# Side-chain swaps in an antibody against an exonuclease domain-containing protein

The target is an exonuclease domain-containing protein from Agaricomycetes.

Target sequence: MEPRPLDWAAGPLVWVDCEMTGLDPRTDKILEIAVLITNGDLELVDGGISYIIRTDKEVLDKMGDWCQTTHGASGLTEACIESPYTKDFVQQQVLSYIKKWIPKERLGVLAGNSVHMDRMFLAQEMPDILEHLHYR

Starting antibody Fv, numbered sequentially along each chain: VH: QVQLVQSGAEVKKPGASVKVSCKGSGYTFTIFYIHWVRQAPGQRLEWIGEIYPGDGDTKYNQKFKGRVTLTVDISASTAYMELSSLRSEDTAVYYCARDIGSSPFDIWGQGTLVTVSS VL: DVVMTQSPLSLPVTPGEPASISCRSSQSYLERFSNKHFNWYLQKPGQSPQLLIYGASIRFSGVPDRFSGSGSGTDFTLKISRVEAEDVGVYYCMQASLITKTFGQGTKVEIK

The predicted pose of the binder on its target:
């Protein structure tokens, strides 16, 4: 079954959800990124993708108490230490996935439950993804 | 010390509008979403919408499409929910709650009873 | 739209007994996305809702360890290992869809 790219009339949305080491996009890091793609009617194109980003123990040990508790309990902390995927690799994979469904530049619109924080982190750490997307 | 304090109870007639305030204190107001949730007597909690005070961006539950407006006054650390064209079924307690995004609604306002009757 | 279905809707318990509340979502996303945005709240009589469990299984600060959450995808469970008198109230599950937040019907837990 071959994927059919979304055009402007379809109203493509790129749903992003990130986990971070904290709340400061200038100093904190993205630990995990999940992406779903829908049309404007919120119909999914497929099951989406997600990646956990390799992160050194030293960085993870400097997280605030809430993050250490939450990411420890979910298993994310250990998964980050063991992940084979660098940030640059993950950015490239996420961008390739988005281009598969939304090849046209500046067409897909970033969306999410907490998109403002995720956008600031993407701008800092994965700017190529934002460059492909619509500014809104 | 972190708290959300809402304006007092309101009694309105059908067709009127109501504006409820929600003042945040003890935290950085601009980086937490403010959500509005209502509860009619004996009914479940119902999400109305959200606003990001940093830029005023909003999302609304489609059920309230065209009748609800969420705003903020950053200088007063206050969020507002305005509901227009009131009906008797809008009688409910209206809550504000905050959310940093990946965290859930960790702090709730005390609630504001809005009664719509003729 | 996402529908959240709780069971049971009414749960009378004797103090010291365990309690279990189920919640089913009508839609599933990536498992981690679904679980991250799944929460449990308690509304005690006359009070605002308060957060109990977030991320499906993580207790909020100050919540006693007799409360536990489990499940993933579409099926989630809240358990109270030994119900105390202060645990009475209505328990709500909630999950974010892509654009909205949807609460379950509520489960009223009461003594006797």

Every structure and outcome here is a model's prediction, untested by experiment.

## Light Ile99Gly

Q: Does light Ile99Gly, in CDR-L3, favour or disfavour binding?

A: It is predicted to favour binding, and this candidate becomes the baseline, the design to beat. Isoleucine rests against target Leu42, whereas glycine only grazes target Trp15 and Asn113. Light His37 also stops packing against target Asn113. Lost contacts hardly explain a gain, so perhaps the loop benefits from glycine's small size or backbone freedom.

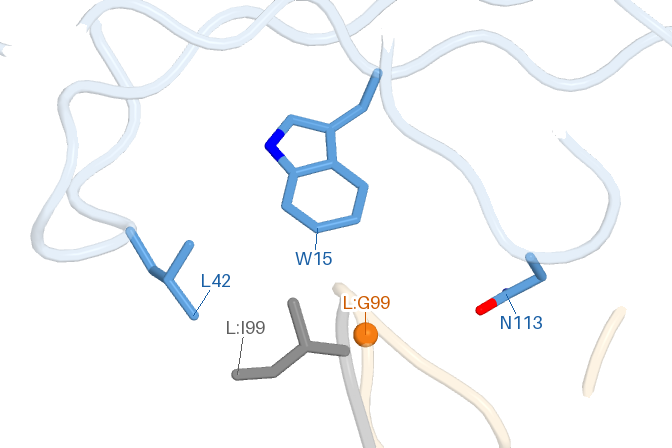
Light Ile99Gly with target Trp15, Leu42 and Asn113, showing the old residue in gray, the new in orange and the target's in blue. The close-ups each come from a single predicted structure, whose polar contacts are dashed; the text goes by what most predictions agree on, which may be fewer bonds.

## Light Phe60Val

Q: Which way does light Phe60Val shift affinity?

A: Neither way; predicted affinity is about unchanged, and the baseline stays. Neither residue keeps a lasting contact with the target from this CDR-L2 position, which probably explains why the ring is dispensable.

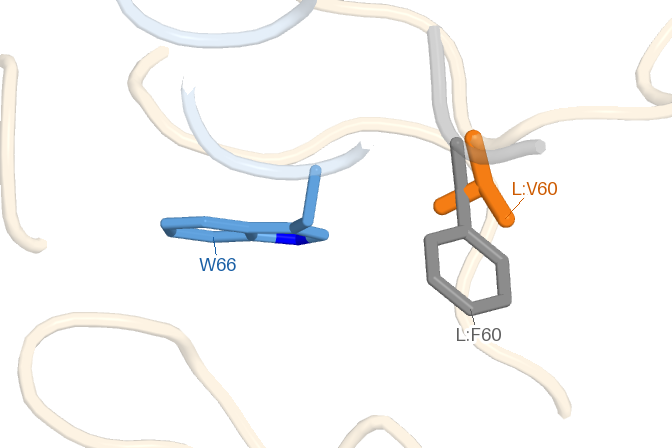
Light Phe60Val with target Trp66.

## Light Gly99Val

Q: Claim: light Gly99Val makes a better binder than the baseline. Agree or disagree?

A: Disagree; it is predicted to bind worse, so glycine stays. Valine recovers the contact isoleucine makes with target Leu42. Both branched side chains trail glycine, suggesting that this contact does not repay the cost of crowding or stiffening the loop.

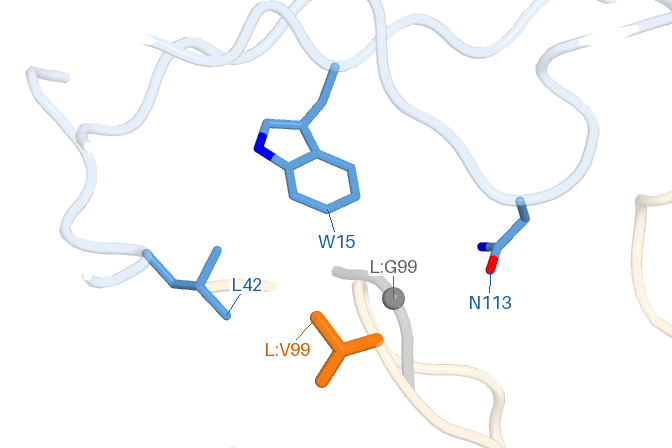
Light Gly99Val with target Trp15, Leu42 and Asn113.

## Light Tyr29Phe

Q: Does light Tyr29Phe, in CDR-L1, help or hinder binding?

A: It does neither in the prediction, and tyrosine is retained. Without its hydroxyl, the ring still meets target Leu44 and adds target Leu36. Other contacts come and go: heavy Ser102 settles against target Trp66, while heavy Asp57 loses its hydrogen bond to target His116. The hydroxyl appears unimportant.

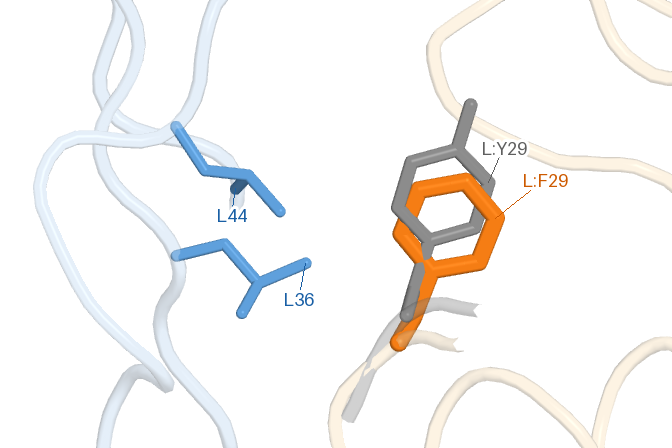
Light Tyr29Phe with target Leu36 and Leu44.

## Light Ala96Gly

Q: In which direction does light Ala96Gly, in CDR-L3, move affinity?

A: Downward; affinity is expected to drop, and alanine stays. Alanine only brushes target Asn113, while glycine hydrogen-bonds to it through the backbone, and light His37 gains contact with it too. These gains leave the result unexplained. Possibly the methyl group helps hold the loop's shape.

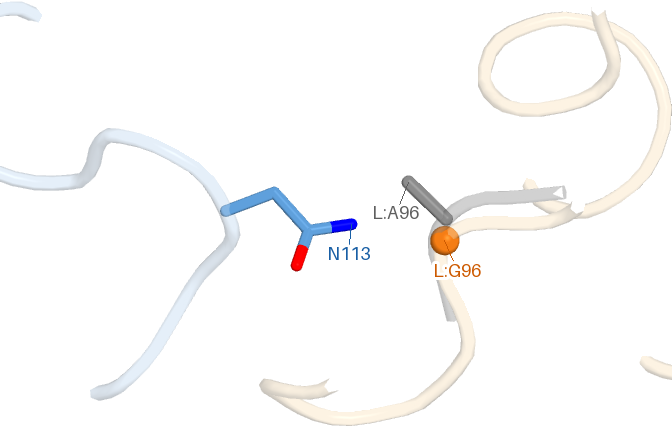
Light Ala96Gly with target Asn113.

## Heavy Tyr33Met and light Leu98Met

Q: Suppose someone claims that heavy Tyr33Met with light Leu98Met beats the baseline. Do you agree?

A: Disagree; predicted binding is far worse, and both swaps are dropped. In the baseline, heavy Tyr33 of CDR-H1 lies against target Ser114 and His116 and hydrogen-bonds to the target backbone at Val115 and His116. Light Leu98 of CDR-L3 leans on target Trp15.

The candidate cannot be placed reliably on the target, so its contacts are unknown. Methionine lacks tyrosine's ring and hydroxyl and is floppier than leucine, so either swap could be responsible.

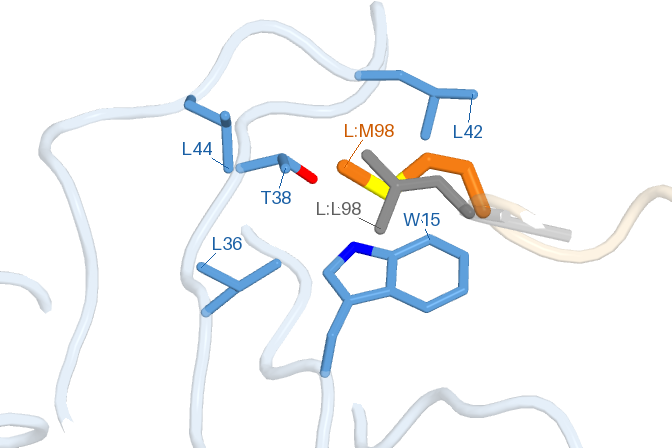
Light Leu98Met with target Trp15, Leu36, Thr38, Leu42 and Leu44.

## Heavy Ser102Arg and light Phe33Trp

Q: Together, do heavy Ser102Arg and light Phe33Trp favour or disfavour binding?

A: They favour it in the model, and both enter the baseline. In CDR-H3, serine skims target Trp66, whereas the longer arginine reaches target Met20. In CDR-L1, tryptophan keeps phenylalanine's contacts with target Asp17, Ala34 and Leu36 and extends to Trp15 and Val16. The larger ring plausibly covers these strands better, but neither swap can be credited alone.

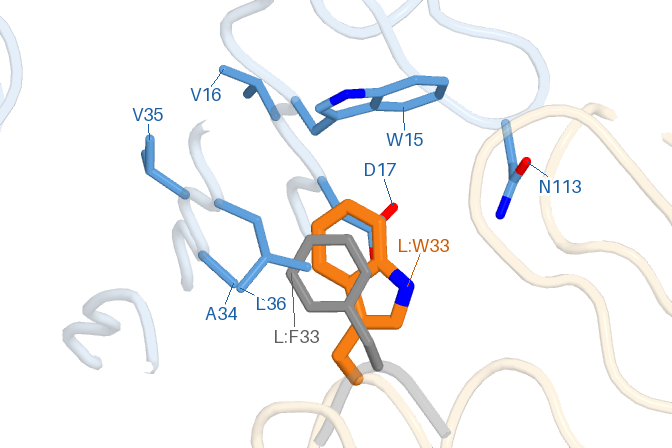
Light Phe33Trp with target Trp15, Val16, Asp17, Ala34 and Leu36.

## Light Lys36Arg

Q: Where does light Lys36Arg, in CDR-L1, send affinity?

A: Upward; computed affinity rises, and the swap is carried forward. Lysine forms salt bridges with target Asp17 and Glu19 and a hydrogen bond to the backbone of target Cys18. Arginine holds only Glu19, and light His37 loses its hydrogen bond to Asp17. However, light Arg32 now bridges to both acids, so the benefit may come from a better arrangement of charges across the loop.

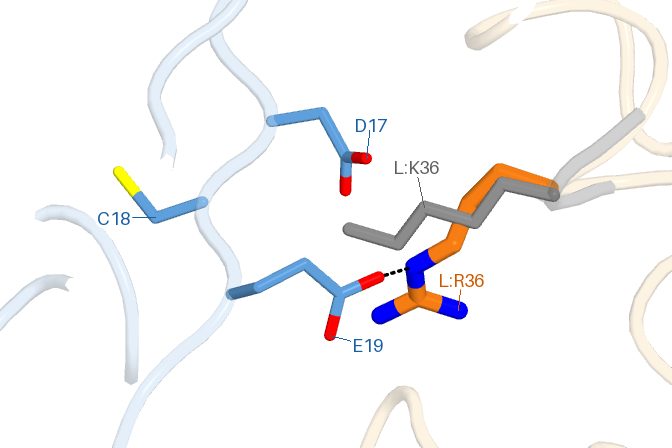
Light Lys36Arg with target Asp17, Cys18 and Glu19.

## Light Arg36Tyr

Q: Claim: the light Arg36Tyr candidate outdoes the baseline. Agree or disagree?

A: Disagree; modelled binding is worse, and arginine remains. Tyrosine still touches target Glu19 and hydrogen-bonds to target Glu32, but cannot form a salt bridge. Heavy Arg102 pairs with Glu19 instead, leaving target Leu23 and Trp66, and heavy Asp99 loses its bond to target Ser114. This acidic patch seems to prefer a positive charge at light position 36.

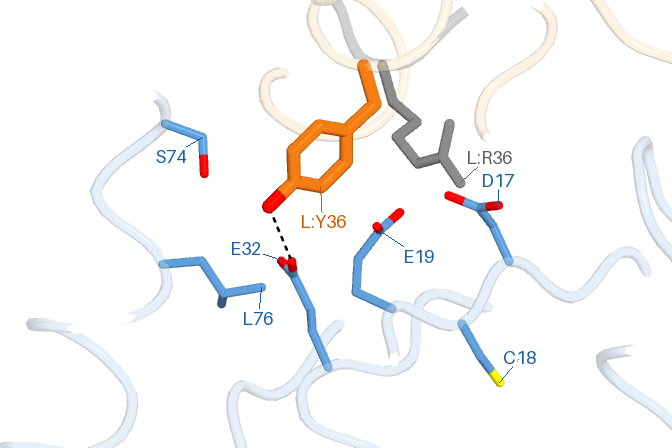
Light Arg36Tyr with target Asp17, Glu19 and Glu32.

## Light Gly99Trp

Q: Is light Gly99Trp favourable or unfavourable for binding?

A: It is predicted to be strongly unfavourable, and glycine is kept. Tryptophan presses against target Trp15 and Leu42, where glycine makes only glancing contact with Trp15 and Asn113. As with isoleucine and valine, touching more of the target does not help, and the large penalty fits a site with little room.

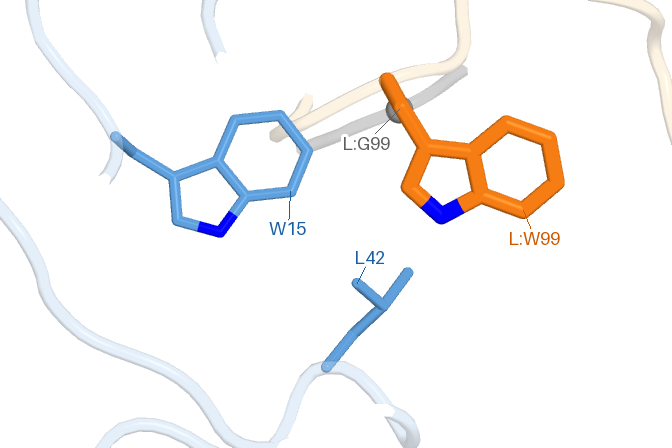
Light Gly99Trp with target Trp15 and Leu42.

## Light Leu30Asn

Q: Does affinity rise or fall with light Leu30Asn, in CDR-L1?

A: Neither; expected affinity is about level, so the baseline stands. Leucine lies across target Leu36, Gly47, Gly48 and Ile49. Asparagine trades that packing for a hydrogen bond to the Gly47 backbone, and light Tyr29 parts from target Leu44. The polar bond may compensate, or the packing may simply contribute little.

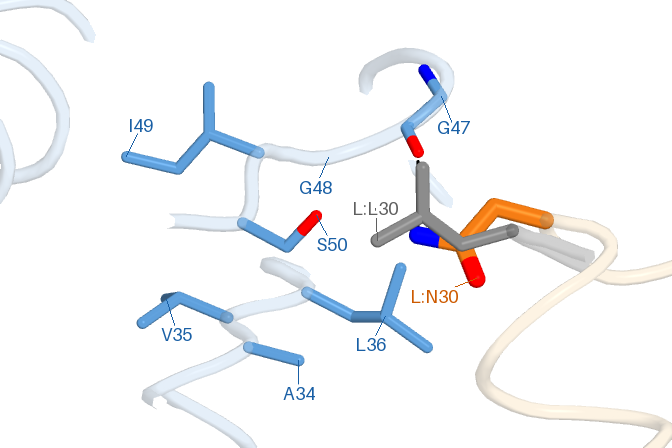
Light Leu30Asn with target Leu36, Gly47, Gly48 and Ile49.

## Light Tyr29Trp and light Gly99Asn

Q: Would you agree that light Tyr29Trp plus light Gly99Asn improves on the baseline?

A: No; the pair is predicted to bind far worse, and neither is kept. Tyrosine sits against target Leu36 and Leu44, while tryptophan scarcely reaches Leu44. Asparagine meets target Leu42, and heavy Asp99 and Ser103 lose their hydrogen bonds to target Ser114 and Trp66, respectively. Earlier swaps at light position 99 cast suspicion on asparagine, but this candidate cannot separate the effects.

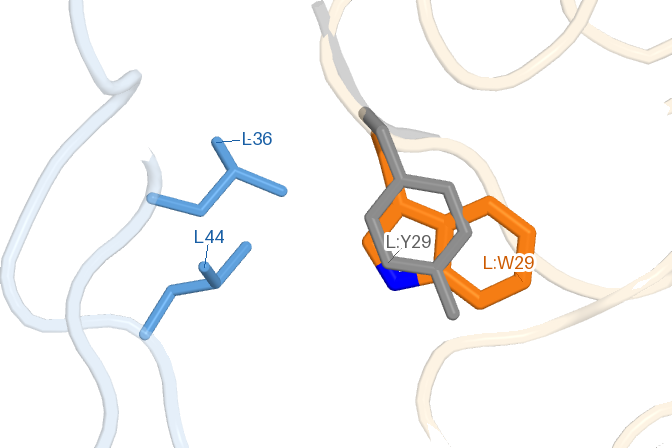
Light Tyr29Trp with target Leu36 and Leu44.

## Heavy Asp99Pro

Q: Does heavy Asp99Pro, in CDR-H3, work for or against binding?

A: Against it, the model predicts, so aspartate stays. Its hydrogen bond to target Ser114 disappears, and proline finds no stable contact. Heavy Ile100 and Arg102 leave target Leu23, and heavy Tyr33 loses its bond to the target Val115 backbone. Proline's rigid ring probably reshapes the loop, and new contacts, including a salt bridge from heavy Arg102 to target Asp17, apparently fail to compensate.

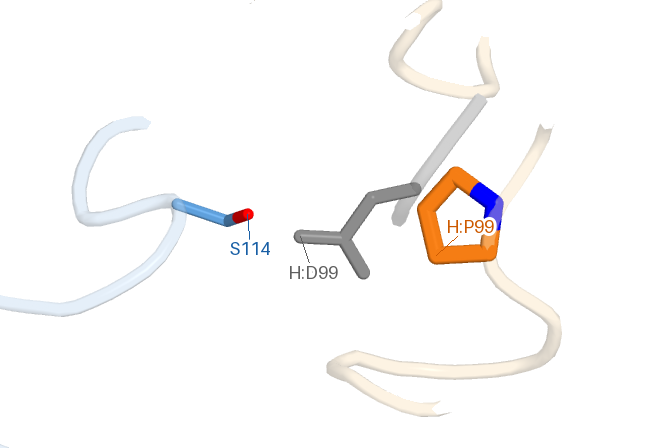
Heavy Asp99Pro with target Ser114.

## Light Arg32Lys

Q: Claim: light Arg32Lys, in CDR-L1, gives a better binder. Agree or disagree?

A: Disagree; computed binding is far worse, and arginine is retained. Arginine forms salt bridges with target Asp17, Glu19 and Glu32 and nestles against Glu32 and Ala34. Lysine keeps only the Glu32 bridge. The charge is the same, so arginine's broad, flat guanidinium group is probably what lets it span these acids.

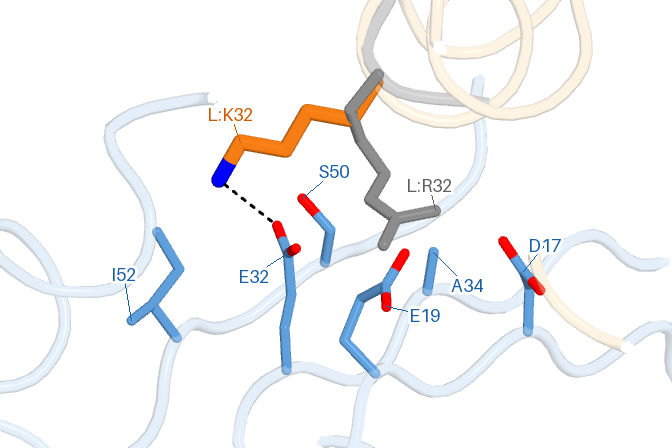
Light Arg32Lys with target Asp17, Glu19, Glu32 and Ala34.

## What this target wants

The best candidate carries light Ile99Gly, Phe33Trp and Lys36Arg together with heavy Ser102Arg. It is predicted to bind far better than the start, with a confidently modelled interface.

Its sequence: VH: QVQLVQSGAEVKKPGASVKVSCKGSGYTFTIFYIHWVRQAPGQRLEWIGEIYPGDGDTKYNQKFKGRVTLTVDISASTAYMELSSLRSEDTAVYYCARDIGRSPFDIWGQGTLVTVSS VL: DVVMTQSPLSLPVTPGEPASISCRSSQSYLERWSNRHFNWYLQKPGQSPQLLIYGASIRFSGVPDRFSGSGSGTDFTLKISRVEAEDVGVYYCMQASLGTKTFGQGTKVEIK

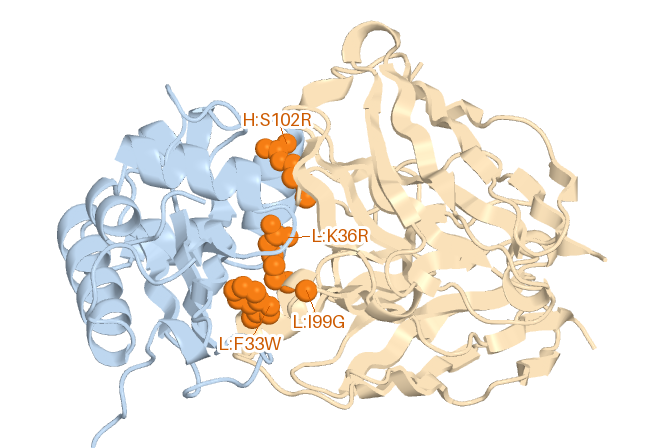
The whole final complex, with the target pale blue, the binder pale orange and side chains that differ from the start as orange spheres.

The predictions favour arginines at light 32 and 36, facing target Asp17, Glu19 and Glu32. Lysine does less well at either position, especially 32. They also favour, as a pair, tryptophan at light 33 over the target's strands and arginine at heavy 102, which ends up against target Leu23 and Trp66.

They support keeping heavy Tyr33 and Asp99 for hydrogen bonds along target Ser114 to His116, and light Leu98 against target Trp15, although the tyrosine and leucine are only ever swapped together. CDR-L3 does best with alanine at light 96 and glycine at light 99. There is some latitude elsewhere: light 29 tolerates phenylalanine, light 30 asparagine and light 60 valine.

The predictions argue against proline at heavy 99, a neutral ring at light 36, and every side chain tried at light 99, even those that add contact with the target.